User: A lysine in an exposed turn, the residue that normally carries biotin, marks this site on the biotin carboxyl carrier protein of acetyl-CoA carboxylase. The binder is an antibody Fv.

Target: MAEIQSPLPGVFYRRPSPDKDPFVRDGDPVETGQVIGLIEVMKQFSEVQADTAGTLRAFEVEDGDMVNPGDVIAVVTES

Starting design: VH: QVQLVQSGAEVKKPGASVKVSCKAFGYTFINFTIHWVRQAPGQGLEWVGWIDPDDGETNYAQKFQGRVTMTRDTSISTAYMELSRLRSDDTAVYYCARGVRLLQSFNIWGQGTMVTVSS VL: DIQMTQSPSSVSASVGDRVTIACRASESIDKSLNWYQQRPGKAPQLLIYAASSLRSGVPSRFSGSGSGTDFTLTINSLQPEDFATYYCQQRDDDSATFGGGTKLEIK

Here is the predicted structure of the unmutated complex.
């Protein structure tokens, strides 16, 4: 199992806006480089990408919650 | 734990002002907005306004323009709402709530502060 | 200003019942609608955000649906702790508006 960790402090989001679907859901396949979330830092948004391919098992951070560098955002079962 | 803790109950006479505090714990204060919402006895929720603790920007409901001032002190992670020229229909529980900028939701609420305005 | 109309204003129901609460916006708000539960004497708590997303820890018997102007909160198989007042809420970048509330009472 691989962990995707936050590279930045900020507010994590699973979707690009309240009226859009999440980038990925628990149980979805992901590819290396695929966007799985956003981190808001000082009102600017940075993409969080999967750094491996596989199945996204679970998100460990809720939509709209704070993260610190190194926090586990999601767990991927590598393919 | 993430929480918002408000100042205690207030009893005021008509024409006075009240200042309610809301102290944030367990998160980075400037990463979220603070909203104020009131509830008169037996009534629904009424939005008063917001402050962005990052830059101090505010926005007030039209009903409260000219009577409400929202401020913050980032050094103690505390937001304030001051309501002036109080009248009896300002009697309510005043809540602060943490606003999530992108999702536009209020995901943490203070315990509420009862403000009673009576002669 | 966007007005939020919530119906019914109250509903009596029994444990185990299914209850549906409606919320209508005066203009389209896409999916920018949130639902709150307020138990007597307590602060409101966020249940659902983005019209249909359950906050972590909210039981799966709660669901939200809708987009544009018409939104629904559904509670399947009511439990004793679900007897509370429910509020819908929209927010744009500048302001927020709550519905009038729906009080869910034990029959």

How do they meet?

Reply: Every contact and outcome here reflects a computed picture of the interface, with no laboratory measurement behind it. Numbering is sequential along each chain; HC and LC mark the antibody's heavy and light chains, and unmarked residues belong to the target.

That lysine, Lys43, forms salt bridges with HC Asp52 and HC Asp55. HC CDR3 gathers around Tyr13, HC CDR1 covers Val11 and Met66, and the LC meets Arg15, Asp19, Glu62 and Asp63. Each trial is compared with the parent sequence, the best design so far.

User: What does LC Tyr49Lys do?

Reply: It is predicted to be harmful. The framework tyrosine rests against Asp63 and hydrogen-bonds to it. Lysine keeps the packing but trades the bond for a salt bridge with Glu62, apparently a poor exchange.

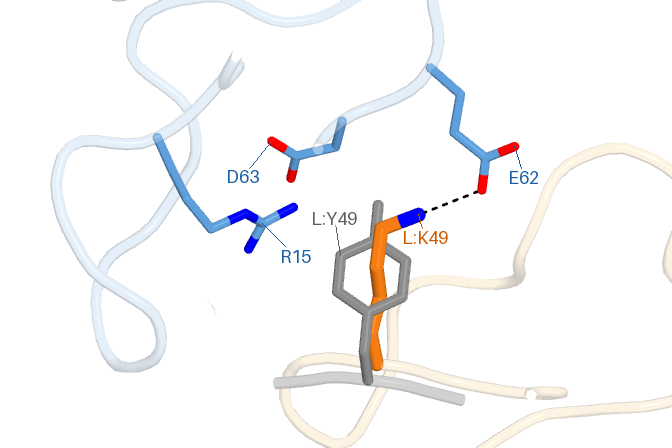
LC Tyr49Lys near Arg15, Glu62 and Asp63, with the old side chain gray, the new one orange and target residues blue. Dashes in these pictures mark polar contacts in a single prediction; only those that persist from model to model count as bonds in the text.

User: And HC Asn31Ser + HC Phe32Leu + LC Ser53Asn + LC Arg55Pro?

Reply: This ranks far lower. In the parent sequence, both HC residues lie against Val11, LC Ser53 hydrogen-bonds to Arg15, and LC Arg55 grazes Glu62. The variant cannot be placed reliably on the target, and no single change can be blamed.

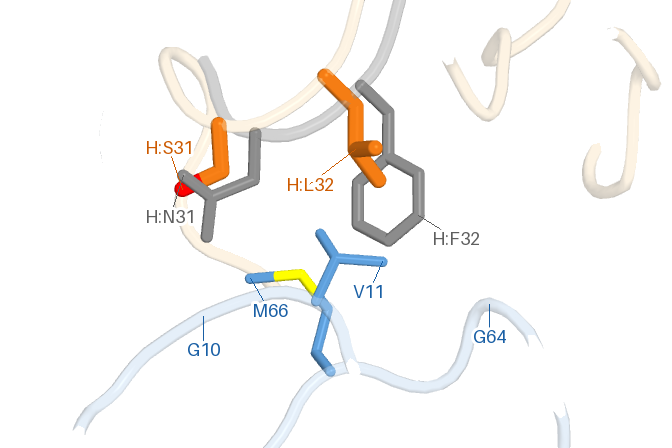
HC Phe32Leu and HC Asn31Ser beside Gly10, Val11, Gly64 and Met66.

User: What about HC Asp54Gly?

Reply: It is predicted to be harmless, with no real gain. This CDR2 position stops touching Lys43, while HC Glu57 gains a salt bridge to that lysine, which may compensate.

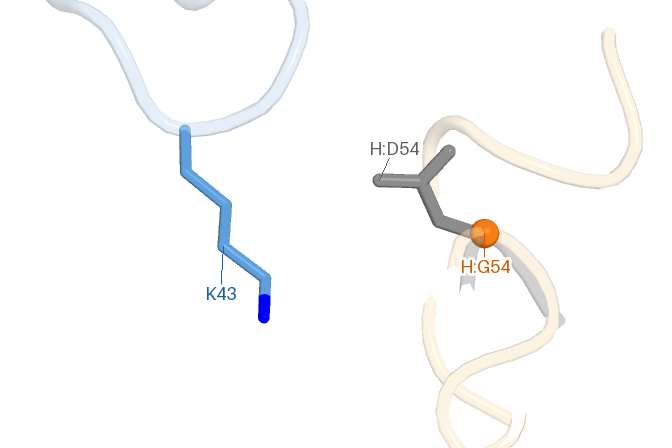
HC Asp54Gly beside Lys43.

User: How does LC Arg55Tyr fare?

Reply: It is predicted to diminish binding sharply. The CDR2 arginine only brushes Glu62, and tyrosine finds no lasting contact. Neighboring LC Ser56 loses its backbone hydrogen bond to Glu62, while HC Gln104 settles against Pro18. Arginine may support the loop's shape, but the contacts hardly explain so large a drop.

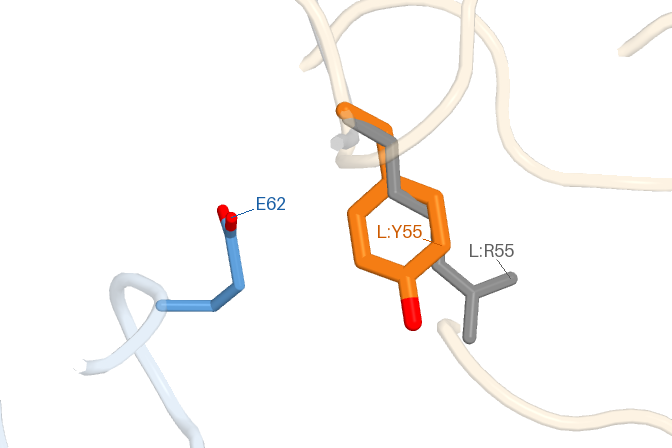
LC Arg55Tyr near Glu62.

User: And HC Gln104Lys?

Reply: This ranks higher and becomes the parent sequence. The CDR3 glutamine skims Pro18, whereas lysine has no stable target partner. However, LC Lys31 gains a backbone hydrogen bond to Asp19, and LC Ser32 also bonds to that aspartate, so the benefit may be indirect.

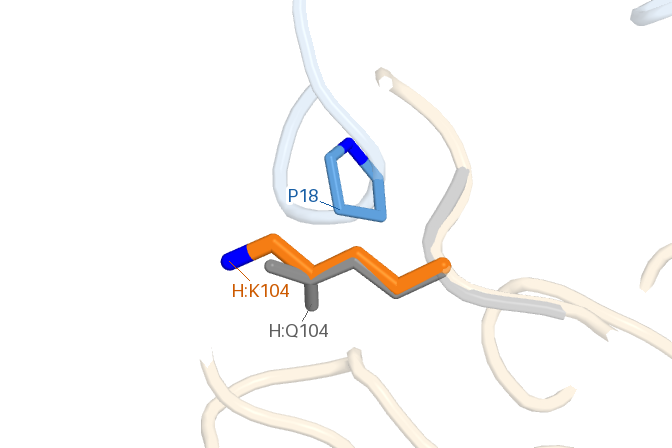
HC Gln104Lys near Pro18.

User: What happens with HC Phe32Met + HC Asp54Glu + HC Arg101Lys + LC Asp30Phe?

Reply: The combination is predicted to be very harmful. HC Arg101 forms a salt bridge with Glu40; the shorter lysine loses it yet stays near the positive charge of Lys43. The LC also loses a salt bridge to Asp21 and a hydrogen bond to Asp19. The other new residues all find packing: HC Met32 on Val11 and Met66, HC Glu54 on Met42 instead of Lys43, and LC Phe30 on Asp19. Losing the Glu40 pairing is a plausible cause, though this trial does not isolate it.

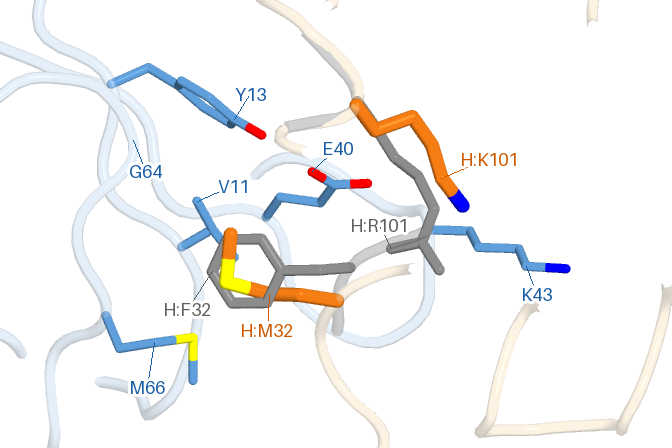
HC Arg101Lys and HC Phe32Met with Val11, Tyr13, Glu40, Lys43, Gly64 and Met66.

User: What about HC Ile30Thr?

Reply: The ranking hardly moves. Isoleucine in this CDR1 position only just reaches Met42, and threonine gives up that marginal contact.

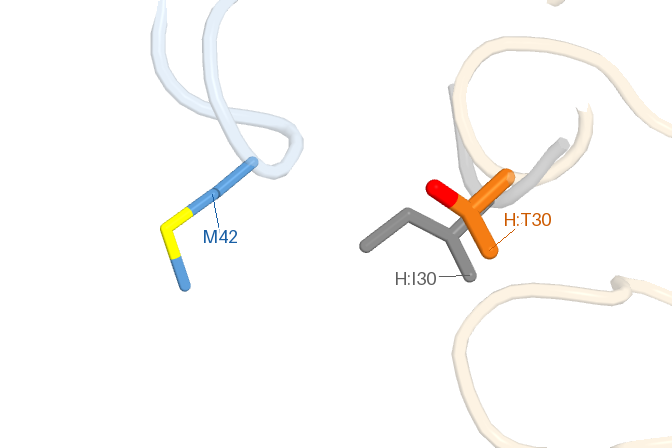
HC Ile30Thr near Met42.

User: And HC Leu103Asn?

Reply: Predicted binding is greatly diminished. This CDR3 leucine nestles against Tyr13, Arg15 and Asp63, while polar asparagine only skims the area. HC Val100 also loses Gly64, and HC Leu102 loses Pro16, suggesting that the leucine's nonpolar bulk seats the whole loop.

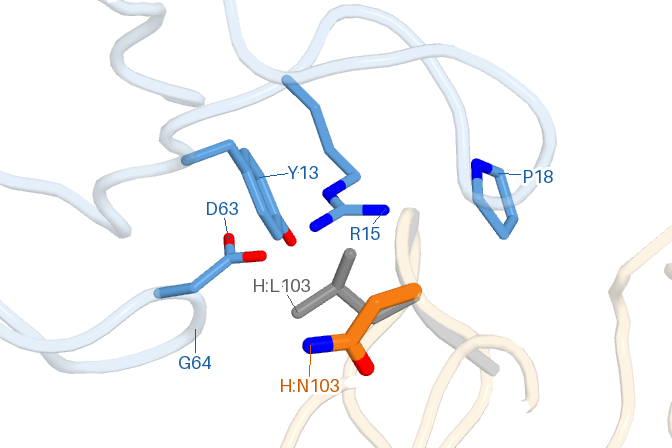
HC Leu103Asn among Tyr13, Arg15, Pro18, Asp63 and Gly64.

User: How about HC Leu103Phe?

Reply: It ranks lower, though less severely than asparagine. Phenylalanine keeps leucine's partners and adds Pro18, but HC Val100 loses Gly64 and HC Leu102 loses Phe45. The ring may displace its neighbors, so shape seems to matter here alongside nonpolar character.

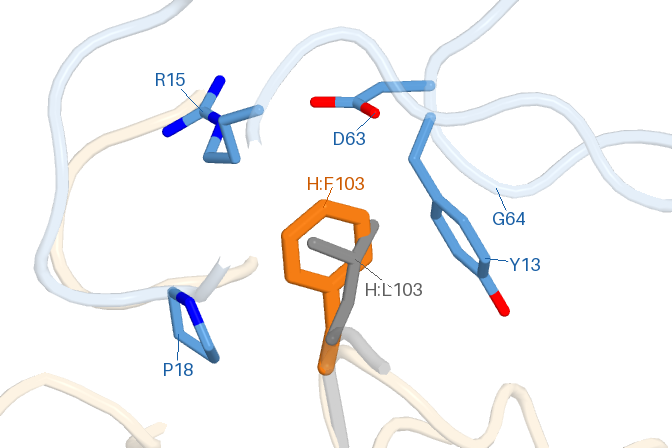
HC Leu103Phe among Tyr13, Arg15, Pro18, Asp63 and Gly64.

User: What does HC Asn31Phe do?

Reply: It is predicted to boost binding and is carried forward. In the parent sequence, asparagine lightly touches Gly10, Val11 and Met66. Phenylalanine lies against Pro9, Gly10 and Met66, a largely nonpolar patch that probably suits a ring better than an amide. HC Asn107 also gains a hydrogen bond to the Gly64 backbone.

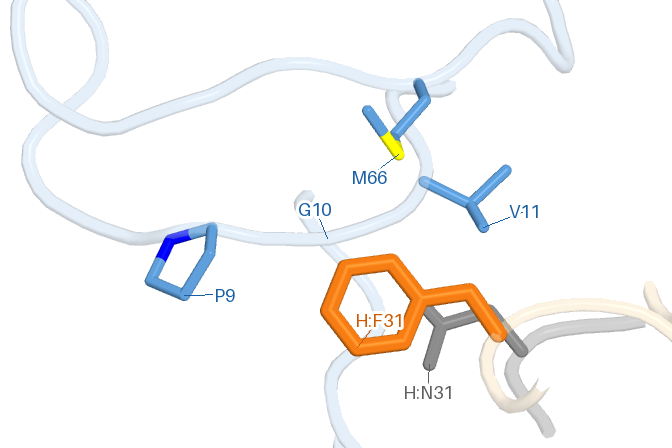
HC Asn31Phe beside Pro9, Gly10, Val11 and Met66.

User: And HC Phe32Tyr?

Reply: It comes out about level, so the parent sequence stays. The ring still covers Val11 and Met66, and tyrosine adds hydrogen bonds to the backbone of Gly64 and Met66. These may only repay the cost of taking its hydroxyl out of water.

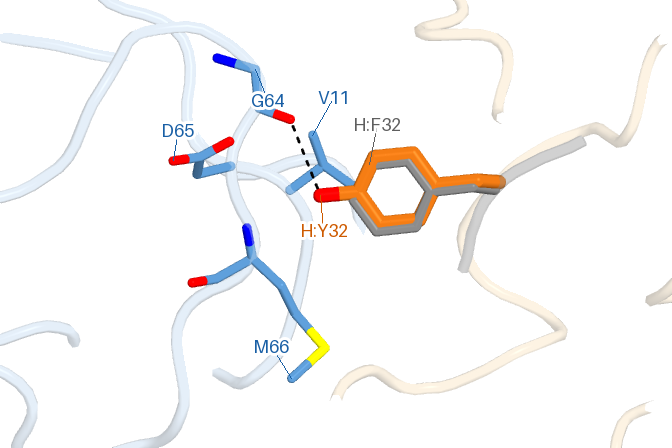
HC Phe32Tyr beside Val11, Gly64, Asp65 and Met66.

User: What about HC Val100Ser + HC Leu102Thr + HC Leu103Asn + LC Ser53Trp?

Reply: This ranks much lower, with no dependable bound arrangement. Three nonpolar residues around Tyr13 become polar, including HC Leu102, which also covers Pro16, Ser17 and Phe45. A bulky ring replaces the serine that bonds to Arg15. HC Leu103Asn is predicted to be very harmful alone, so the others' shares remain unknown.

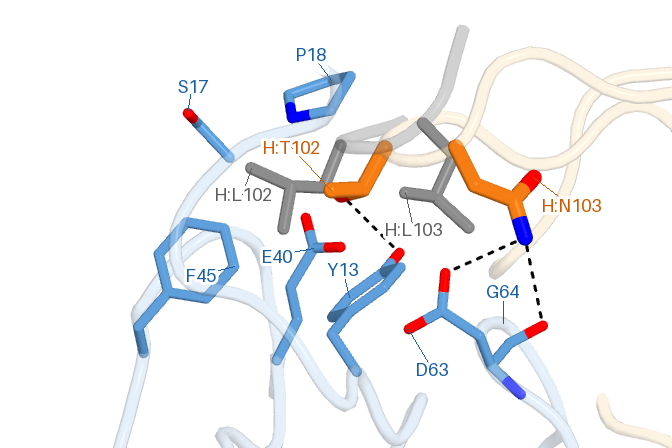
HC Leu102Thr and HC Leu103Asn with Tyr13, Ser17, Pro18, Glu40, Phe45, Asp63 and Gly64.

User: How does LC Asp30Asn fare?

Reply: The change is predicted to be neutral. Asparagine keeps this CDR1 position against Asp19 while removing a close pairing of negative charges, which suggests that the repulsion costs little.

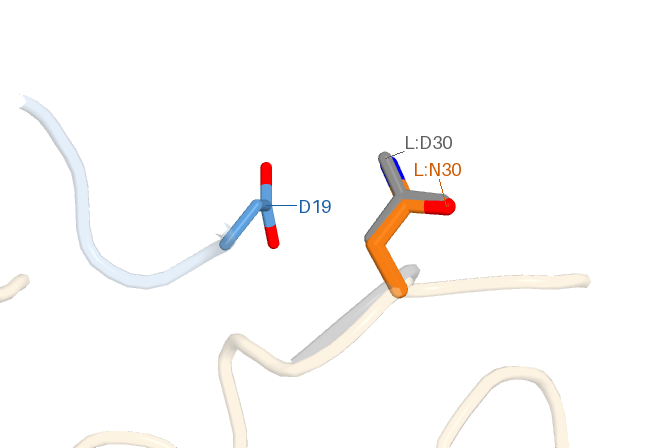
LC Asp30Asn beside Asp19.

User: And HC Phe32Tyr + HC Ser105Phe + LC Asp30Gly + LC Ser32Tyr?

Reply: Together they are predicted to be helpful, and all four enter the parent sequence. LC Tyr32 replaces serine's hydrogen bond to Asp19 with packing against Pro18 and Asp19; aromatic rings often sit well on proline. LC Gly30 removes the negative charge beside Asp19, along with most of that contact. HC Tyr32 again bonds to the backbone of Gly64 and Met66, and HC Phe105 grazes Asp63 and Gly64 where serine has no lasting contact.

Elsewhere, HC Leu103 extends to Ser17 and Pro18, while HC Arg98 loses a salt bridge to Asp65 and HC Asn107 its bond to Gly64. No one change earns the credit, and HC Phe32Tyr alone is neutral.

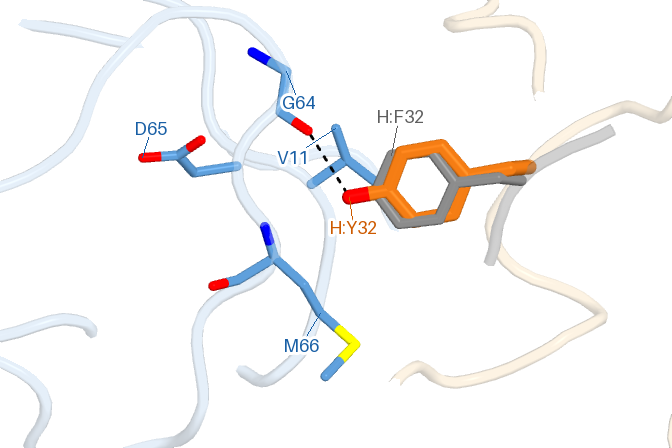
HC Phe32Tyr, one of the four changes, beside Val11, Gly64, Asp65 and Met66.

User: What does HC Tyr32Gly do?

Reply: It is predicted to diminish binding. Glycine gives up the packing on Val11 and Met66 and the hydrogen bonds to the target's backbone. Since phenylalanine and tyrosine rank alike earlier, the ring is probably the greater loss.

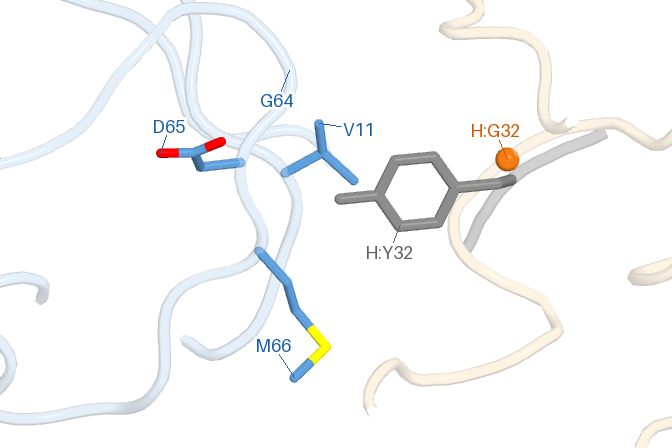
HC Tyr32Gly beside Val11, Gly64, Asp65 and Met66.

User: What about HC Ile30Thr in this parent sequence?

Reply: Again it is predicted to be harmless, and it is not kept. Isoleucine now rests on Met42. With threonine, that contact and the salt bridge from HC Glu57 to Lys43 disappear, so both seem dispensable.

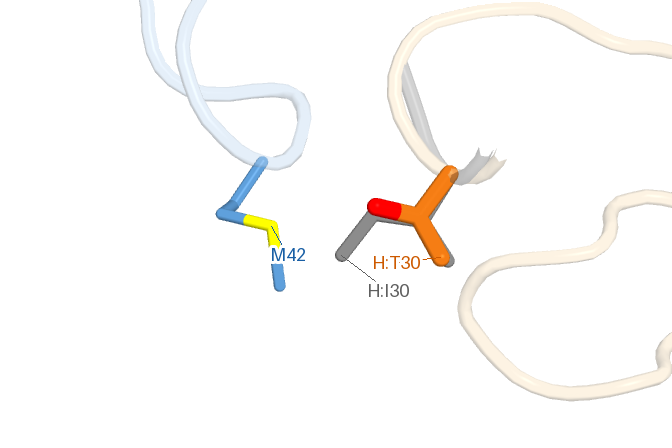
HC Ile30Thr beside Met42.

User: And LC Ser95Thr?

Reply: It ranks about the same, leaving the parent sequence in place. Neither side chain at this CDR3 position keeps contact with the target.

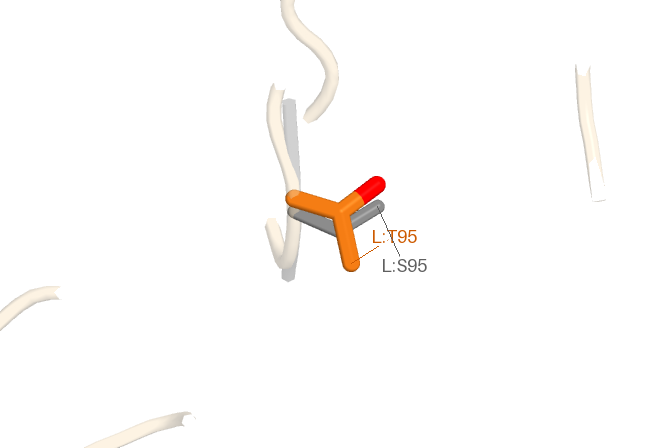
LC Ser95Thr, with no target residue close enough to draw.

User: Which design is best overall?

Reply: The one carrying HC Asn31Phe + HC Phe32Tyr + HC Gln104Lys + HC Ser105Phe + LC Asp30Gly + LC Ser32Tyr. It ranks far higher than the start, and its interface is predicted with confidence.

Final design: VH: QVQLVQSGAEVKKPGASVKVSCKAFGYTFIFYTIHWVRQAPGQGLEWVGWIDPDDGETNYAQKFQGRVTMTRDTSISTAYMELSRLRSDDTAVYYCARGVRLLKFFNIWGQGTMVTVSS VL: DIQMTQSPSSVSASVGDRVTIACRASESIGKYLNWYQQRPGKAPQLLIYAASSLRSGVPSRFSGSGSGTDFTLTINSLQPEDFATYYCQQRDDDSATFGGGTKLEIK

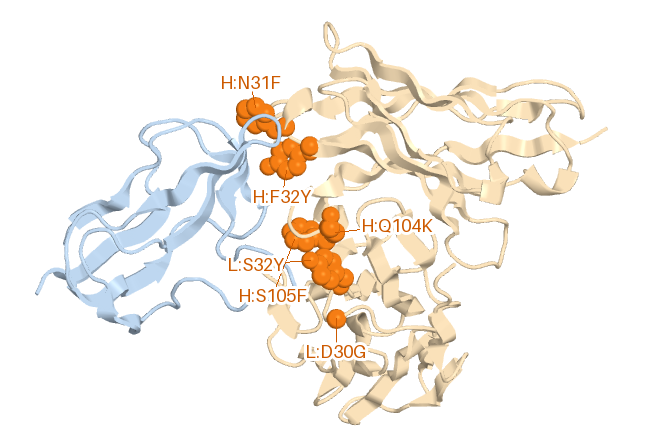
The final complex, with the target pale blue, the binder pale orange and side chains that differ from the start as orange spheres.

User: What does this target want from a binder?

Reply: The predictions favor a nonpolar center around Tyr13, made of HC Val100, HC Leu102 and HC Leu103, with leucine preferred to asparagine or phenylalanine at the last of these. They also favor aromatic rings at HC positions 31 and 32, over Pro9, Val11 and Met66.

Around that center, the best design pairs HC Arg101 with Glu40, acidic HC CDR2 residues with Lys43, LC Tyr49 with Asp63 and LC Ser53 with Arg15. HC Lys104 is favored despite lacking a steady contact, while LC Tyr32 over Pro18 has support only as part of a group. HC positions 30 and 54 and LC positions 30 and 95 tolerate the single changes tried.

The predictions argue against making the center polar, stripping the ring from HC position 32, or exchanging LC Tyr49 for lysine. They also favor keeping LC Arg55, however slight its contact with the target looks.